# Redesigning a Nanobody Interface on Cytidine Deaminase

The target is a bacterial cytidine deaminase, and the binder is a nanobody. Residues are numbered sequentially along each chain as shown.

Target sequence: MDRISELHAAALAVHKNAHAPYSNYFVGTAILTKSGHIFAGCNVENAAYPQGACAEANAIGAMVAAGEREIAAVLSVFAGEPTGTPCGGCRQRIREFAPPNTPIYSCDLTGVRATYTLDELLPHSFGPDHLH

Starting nanobody: QVQLQESGGGLVQAGGSLRLSCAASGRISLILRFGWYRQAPGKERELVATISLLGDTDYADSVRGRFTIARDNAKNTVYLQMNSLNPEDTAVYYCNADVFSVRLARSTDYWGQGTQVTVSS

Modelled complex:
């Protein structure tokens, strides 16, 4: 079942809580798991810029803390123009828990602006299958 | 944290109508989806209808055209209008809600206790 509107509503709700005083670029991410649950997170900037955490990382943190490890879809709301995509680091973080055909939705405040697969965003990626 | 209370069930003659209601209460951030499910004796629980936050609906083939799901977001309430009832609609009807908690940053499914609908011939 297509749950894009539910993911968008969840991501939109949490993005308002983002801590983005340095960029004013508010991001919310919702993750649908294979069990059908939704987890969400927002970006948390830091004065020491490399210590910031992206919305996708925080949403994955919520998912794993609840004991789930299988991503079915990722949706992010970017409150700004142009509409963003996950940064490279967050694409790798998603790869840890998601197969290549996993849909990634890039949204603004009103809806989906682009749809990708994980493999399109991170081709030939290093993943758990490369380690034992 | 969230409780669902169904009402409106009962006994009705074939061809008749009933309107079920389900009110959500408790700590509610955002109800992403309401659903109605039913379970007849000796059968598995089956989906009857769902309605999304934006009003998109889906119906089981057996009820399409006879049942209508609607929601009132201000009251956190979902309704099921059941028309042209037949004896095969006899079941316990359960309300379901998929609720997203902003505070917890996750969704959880909640279920009501069920309301009996009996359609006599």
């Amino acid at each position: 079942m297509d749950r894009i509107s539910e993911l968008h509503a969840a991501a939109l709700a949490v993005h308002k809580n983002a801590h983005a005083p340095y960029s004013n670029y508010f991001v919310g991410t919702a993750i649908l798991t294979k069990s059908g649950h939704i987890f969400a997170g927002c970006n948390v900037e830091n004065a020491a810029y490399p210590q910031g955490a992206c919305a996708e990382a925080n949403a994955i943190g919520a998912m794993v803390a609840a004991g789930e490890r299988e991503i079915a879809a990722v949706l992010s709301v970017f409150a700004g123009e142009p509409t963003g995509t996950p940064c490279g680091g967050c694409r790798q973080r998603i790869r840890e828990f998601a197969p290549p055909n996993t849909p990634i939705y890039s949204c603004d405040l009103t809806g989906v602006r682009a749809t990708y697969t994980l493999d399109e965003l991170l081709p030939h990626s290093f993943g758990p299958d490369h380690l034992h | 944290q969230v409780q669902l209370q169904e009402s409106g069930g009962g006994l009705v003659q074939a061809g008749g109508s009933l309107r079920l209601s389900c009110a959500a209460s408790g700590r509610i951030s955002l109800i992403l989806r309401f659903g109605w499910y039913r379970q007849a004796p000796g059968k598995e629980r089956e989906l009857v209808a769902t309605i999304s936050l934006l009003g998109d609906t889906d119906y089981a083939d057996s009820v399409r055209g006879r049942f209508t799901i609607a929601r009132d977001n201000a009251k956190n309430t979902v309704y099921l209008q059941m028309n042209s009832l037949n004896p095969e609609d006899t079941a316990v009807y359960y309300c379901n809600a998929d609720v997203f908690s902003v505070r917890l940053a996750r969704s959880t499914d909640y279920w009501g206790q069920g309301t009996q609908v009996t359609v006599s011939s």

The structures and binding effects described here are all computed estimates, not measurements, and would need experiments to confirm them.

## R33K + A105L

This variant changed two loops of the starting design. R33, in CDR1, formed a salt bridge with the target's E6 and packed against it, although the target's like-charged R3 was close by. A105, in CDR3, shared a backbone-to-backbone hydrogen bond with the target's A40.

The modelled interaction got weaker, so the starting design remained the running best. L105 kept the backbone bond and added packing on the target's V14 and A40, but K33 made only slight contact with E6. Losing the salt bridge may have cost more than the extra nonpolar contact returned, though the pair was not separated.

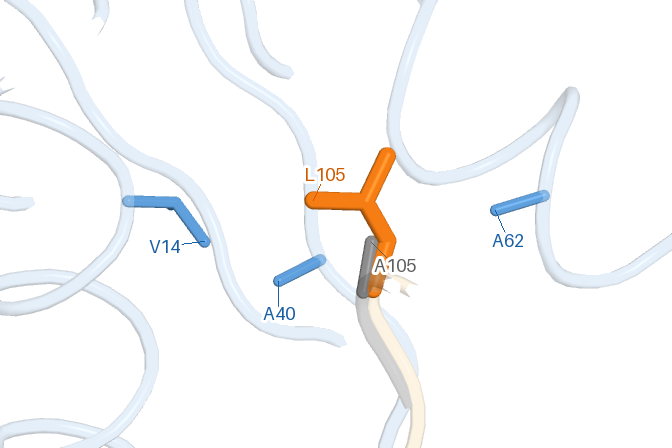
Close-up of A105L, with the old side chain in gray, the new one in orange and the target's V14, A40 and A62 in blue. Each close-up shows one of several predicted models, with close polar atoms joined by dashes; the text goes by what most predictions agree on, which may be fewer bonds.

## L32R + S107T

L32, in CDR1, packed on the target's E6. S107, in CDR3, was bound to the target's I38 in two ways: backbone to backbone, and from its side chain to the I38 backbone. It also packed on I38.

Predicted binding was much weaker, and neither swap was kept. The model gave no trustworthy placement of the altered complex, so there are no new contacts to interpret. Threonine retains serine's hydroxyl but is bulkier, which may matter in a tight contact; the effect of L32R cannot be told apart from it.

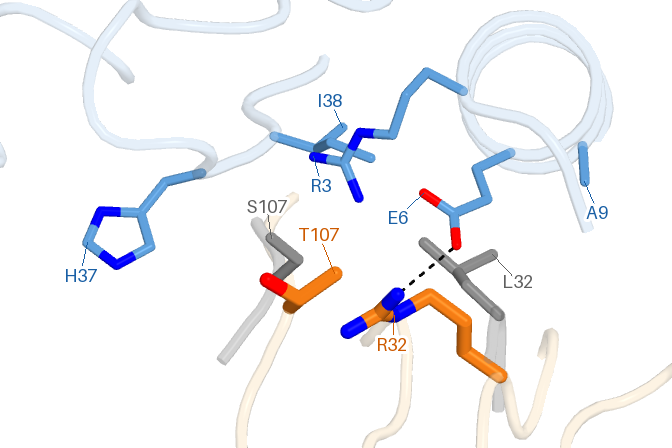
Close-up of L32R and S107T, with the target's R3, E6, A9, H37 and I38.

## R33K + S107G

Here the lysine swap at R33, the CDR1 partner of the target's E6, was joined by glycine at S107, the CDR3 residue hydrogen-bonded to the target's I38.

The pair was predicted to be strongly deleterious, and the running best stood. Again the complex could not be placed reliably. Glycine has no side chain with which to make serine's hydrogen bond to the I38 backbone, a likely part of the loss, but R33K may have contributed too.

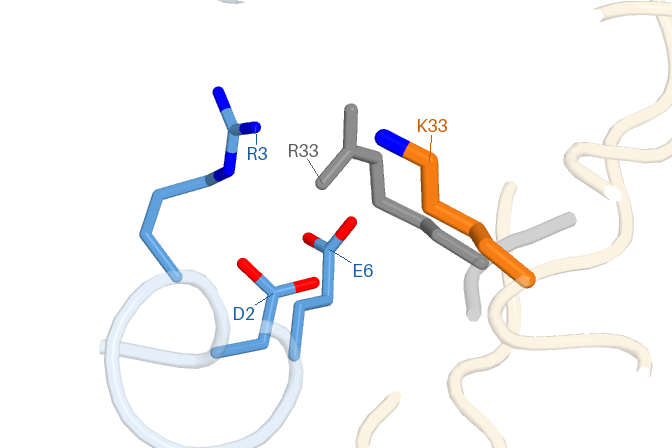
Close-up of R33K, with the target's D2, R3 and E6.

## D58G + F100I

D58, in CDR2, had no steady contact with the target. F100, in CDR3, packed on a nonpolar patch made of the target's A10, V14, I38 and A40.

The modelled interaction became far weaker, and both swaps were dropped. No dependable arrangement emerged from the model. Isoleucine is nonpolar like phenylalanine, but it is smaller and lacks the aromatic ring, so it probably fills this patch less well.

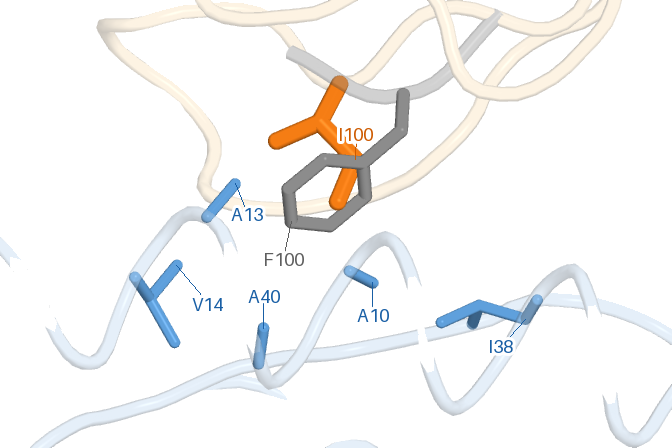
Close-up of F100I, with the target's A10, A13, V14, I38 and A40.

## S101R + A105M

Both residues lie in CDR3. S101 made no steady contact with the target, while A105 held its backbone hydrogen bond to the target's A40.

Predicted binding fell sharply, leaving the running best unchanged. R101 still found no steady partner. M105 kept the bond to A40 and even packed on the target's A62. These contacts do not explain the size of the drop.

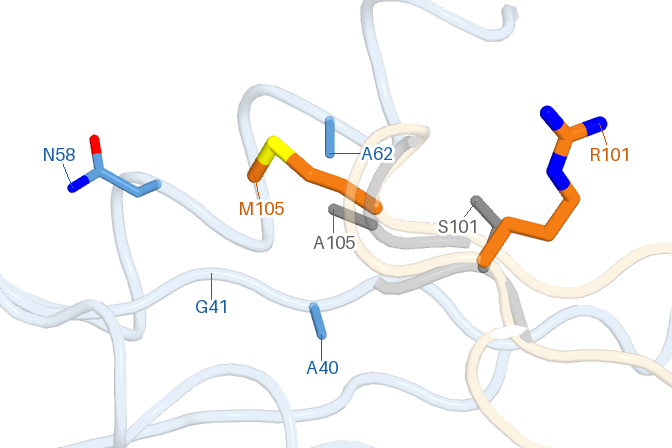
Close-up of S101R and A105M, with the target's A40, G41, N58 and A62.

## L30I + D98N

L30, in CDR1, packed on the target's A9. D98, in CDR3, formed a salt bridge with the target's R3 but also sat near the target's E6, which carries the same negative charge.

The pair was predicted to be beneficial, and both swaps were carried forward in a new running best. The new contacts were modest: I30 lightly touched A9 and A13, and N98 lightly touched E6. Asparagine is neutral, so relief from repulsion by E6 may have outweighed the lost salt bridge, although L30I could also have helped.

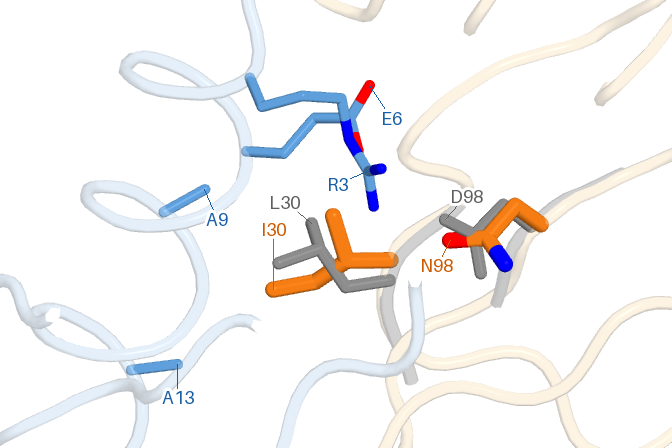
Close-up of L30I and D98N, with the target's R3, E6, A9 and A13.

## R33E + R106V

In the running best, R33 held its salt bridge to the target's E6 and packed on the target's M1, still close to R3. R106, in CDR3, packed on the target's F39.

The variant was predicted to bind much more weakly and was set aside. The model offered no reliable pose. R33E reverses the charge, which would replace attraction to E6 with repulsion; what R106V added to the damage is unknown.

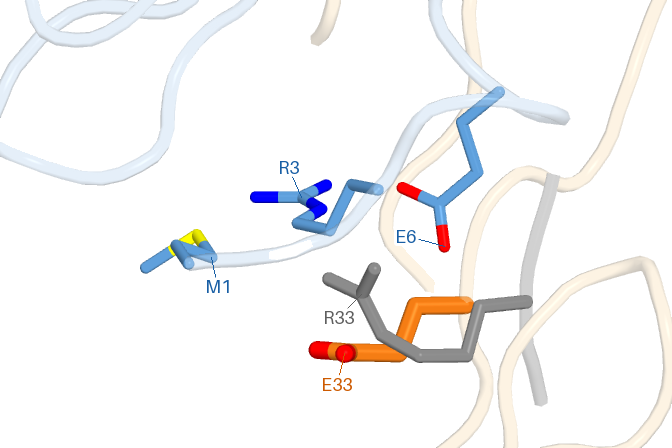
Close-up of R33E, with the target's M1, R3 and E6.

## L53I + L54G

These neighbors sit in CDR2. L53 touched the target's A9 only lightly, and L54 packed on the target's S5.

The modelled interaction got stronger, and both swaps joined the running best. I53 now packed on S5, E6 and A9, while the backbone of G54 formed a hydrogen bond to S5. Nearby, R33 regained packing on E6 and S52 gained a hydrogen bond to S5. Removing the bulky leucine side chain at 54 may have let the loop sit closer, but the two swaps were not tested apart.

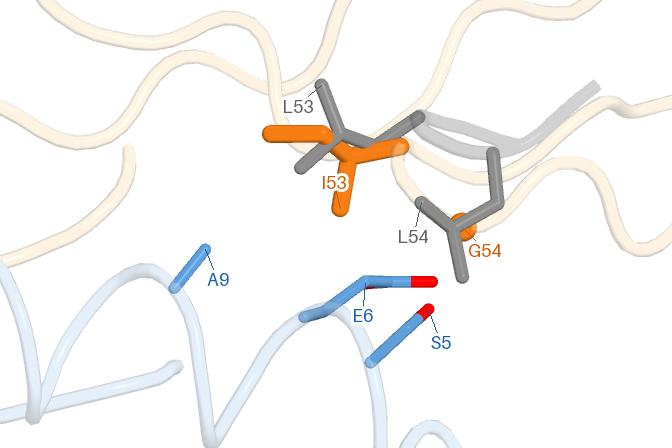
Close-up of L53I and L54G, with the target's S5, E6 and A9.

## S52E + S107H

S52, in CDR2, hydrogen-bonded to the target's S5 and packed on its E6. S107 still held both of its hydrogen bonds to the target's I38.

Predicted binding was far weaker, so the running best did not change. No confident placement was available to show new contacts. Glutamate at 52 would put a negative charge near the acidic E6, a plausible source of repulsion, while the much larger histidine at 107 may also have done harm.

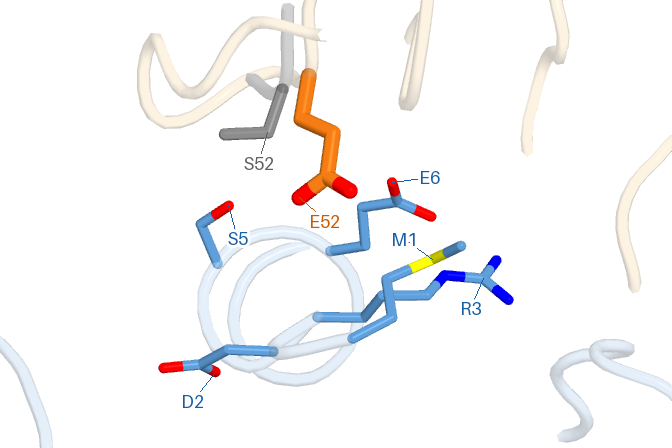
Close-up of S52E, with the target's M1, D2, R3, S5 and E6.

## F100I + V102F

F100 packed on the target's A10, V14, I38 and A40. Also in CDR3, V102 lightly touched the target's A13, V14 and N17.

This combination was predicted to be highly deleterious and was not kept. F102 did pack on A13 and V14, but I100 retained only A10 from the original patch. An aromatic ring at 102 apparently did not make up for the one lost at 100.

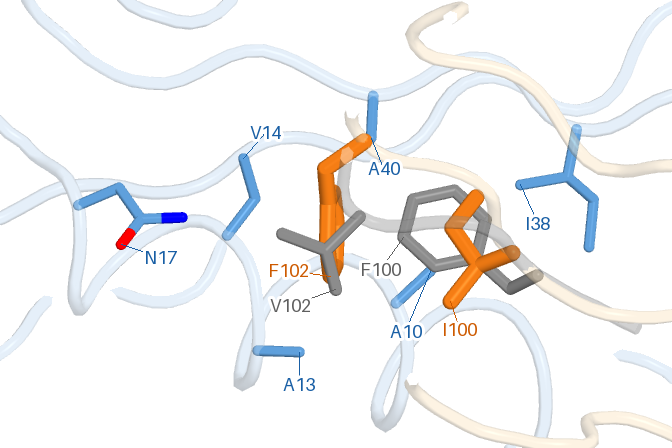
Close-up of F100I and V102F, with the target's A10, A13, V14, N17, I38 and A40.

## T57S + S107V

T57, in CDR2, had no steady target contact. S107 was hydrogen-bonded to the target's I38 through both its backbone and its side chain.

The modelled interaction weakened, and the running best stayed in place. S57 remained without a steady contact, and V107 only brushed I38, with both hydrogen bonds gone. Valine's nonpolar side chain cannot form the bond that serine's made, which probably accounts for some of the loss.

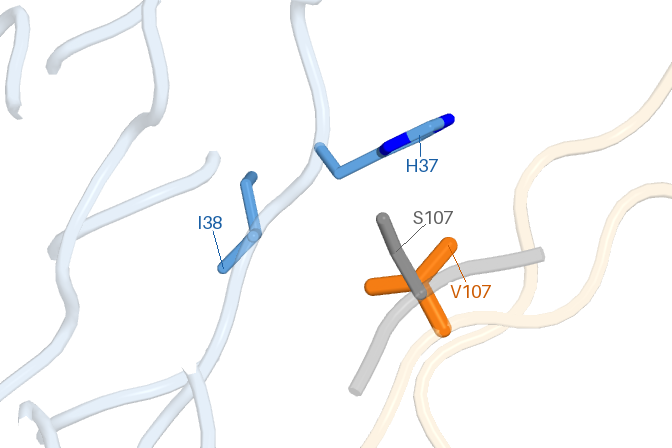
Close-up of S107V, with the target's H37 and I38.

## D58F + S107L

D58 lightly touched the target's M1 in the running best. S107 kept its paired hydrogen bonds to the target's I38.

Binding was predicted to be much weaker, and neither swap was retained. F58 lost its steady contact, and L107 made only light contact with R3 and I38, without the hydrogen bonds. Leucine, like valine, is nonpolar and cannot replace serine's polar link, though D58F may have played a part.

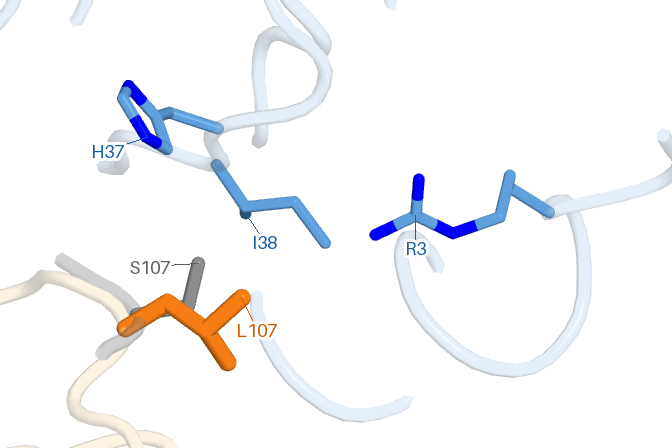
Close-up of S107L, with the target's R3, H37 and I38.

## I53L + N98D

Both swaps restored residues from the starting design. I53 packed on the target's S5, E6 and A9, and N98 lightly touched the target's R3.

The variant was predicted to be deleterious, so I53 and N98 stayed. L53 made only slight contact with A9, and the hydrogen bonds from S52 and G54 to S5 disappeared. D98 again lay near the like-charged E6, this time without a salt bridge to R3. Repulsion there and poorer packing at 53 are both reasonable explanations.

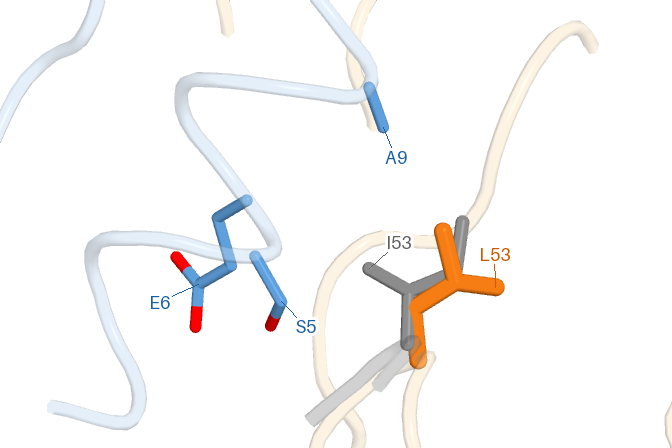
Close-up of I53L, with the target's S5, E6 and A9.

## N98Y + S107E

Both residues are in CDR3: N98 lightly touched the target's R3, and S107 was hydrogen-bonded to the target's I38.

Predicted binding dropped by a large margin, and the running best was kept. Y98 had no steady contact. E107 packed on H37 and I38 but formed neither of serine's hydrogen bonds. Packing by a larger, charged side chain seems a poor substitute for those bonds, with the share due to N98Y unresolved.

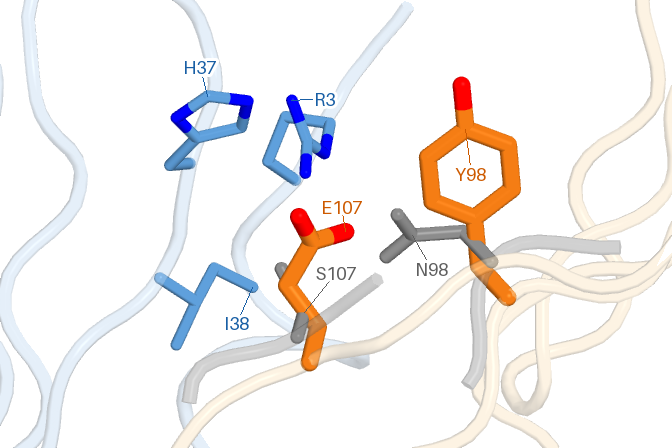
Close-up of N98Y and S107E, with the target's R3, H37 and I38.

## S52N + D58E

In CDR2, S52 hydrogen-bonded to the target's S5 and packed on its E6, while D58 lightly touched the target's M1.

The pair was predicted to be beneficial, and both swaps entered the running best. N52 packed on M1 and E6 and hydrogen-bonded to S5, E6 and the backbone of D2. E58 still touched M1 only lightly, and R33 shifted its packing from E6 to M1. Asparagine's larger polar side chain likely explains the added bonds, but D58E was never tested alone.

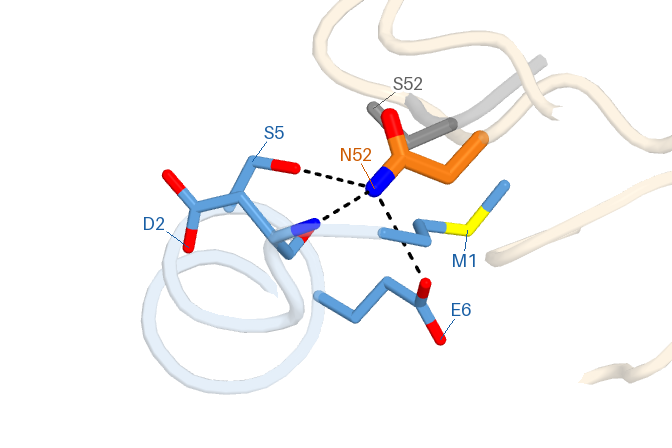
Close-up of S52N, with the target's M1, D2, S5 and E6.

## I53D + G54R

I53 packed on the target's S5 and E6, and the backbone of G54 hydrogen-bonded to S5.

The modelled interaction became much weaker, and both swaps were rejected. There were gains: D53 hydrogen-bonded to S5, and R54 formed a salt bridge with D2 and packed on S5. However, N52 lost its bonds to D2 and E6, and R33 lost its packing on M1. Placing an acidic residue near E6 may have disturbed this crowded region.

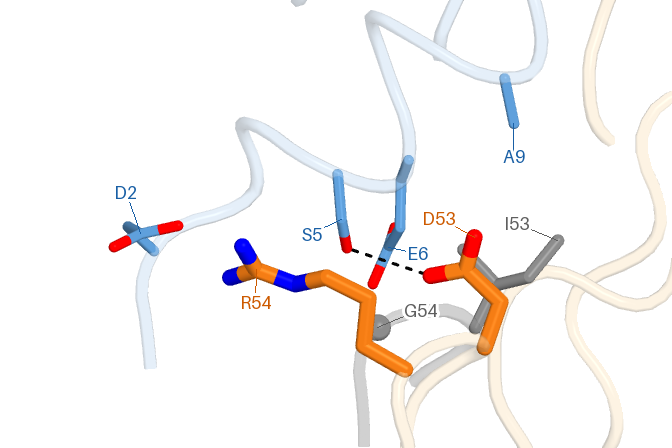
Close-up of I53D and G54R, with the target's D2, S5, E6 and A9.

## The Final Design

The overall best design is the running best that carries L30I, D98N, L53I, L54G, S52N and D58E. Its predicted binding is far stronger than that of the starting nanobody, and its interface was modelled with confidence.

Final nanobody: QVQLQESGGGLVQAGGSLRLSCAASGRISIILRFGWYRQAPGKERELVATINIGGDTEYADSVRGRFTIARDNAKNTVYLQMNSLNPEDTAVYYCNANVFSVRLARSTDYWGQGTQVTVSS

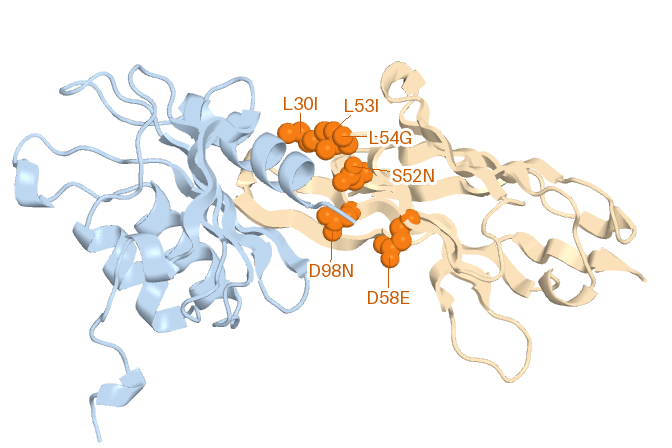
The whole final complex, with the target in pale blue, the binder in pale orange and the side chains that differ from the start as orange spheres.

## What This Target Wants from a Binder

The predictions favor a CDR3 that pairs with the target's strand at I38 and A40. Position 107 favors serine: glycine, threonine, histidine, valine, leucine and glutamate all accompanied weaker predicted binding, though each came with another swap. Position 100 favors a large aromatic side chain against the nonpolar patch, since isoleucine fared badly in both pairings. At 105, small alanine is favored; leucine and methionine kept the backbone bond and added packing, yet their variants still ranked lower.

Near the target's acidic D2 and E6, the predictions favor arginine at 33. Variants with lysine or glutamate there did worse, so positive charge alone may not be enough. Neutral, polar asparagine is favored at 52 and 98, while acidic residues at either position accompanied losses. Isoleucine at 53 and glycine at 54 suit the surface around S5, and L32 is best left alone on the limited evidence available.

What to avoid, then, is added negative charge facing E6, a smaller side chain at 100, and any replacement of S107. Positions 57, 58 and 101 made little or no steady contact and support no firm rule. Because every variant paired two swaps, these preferences are best read as well-supported guesses about combinations, not as proven effects of single residues.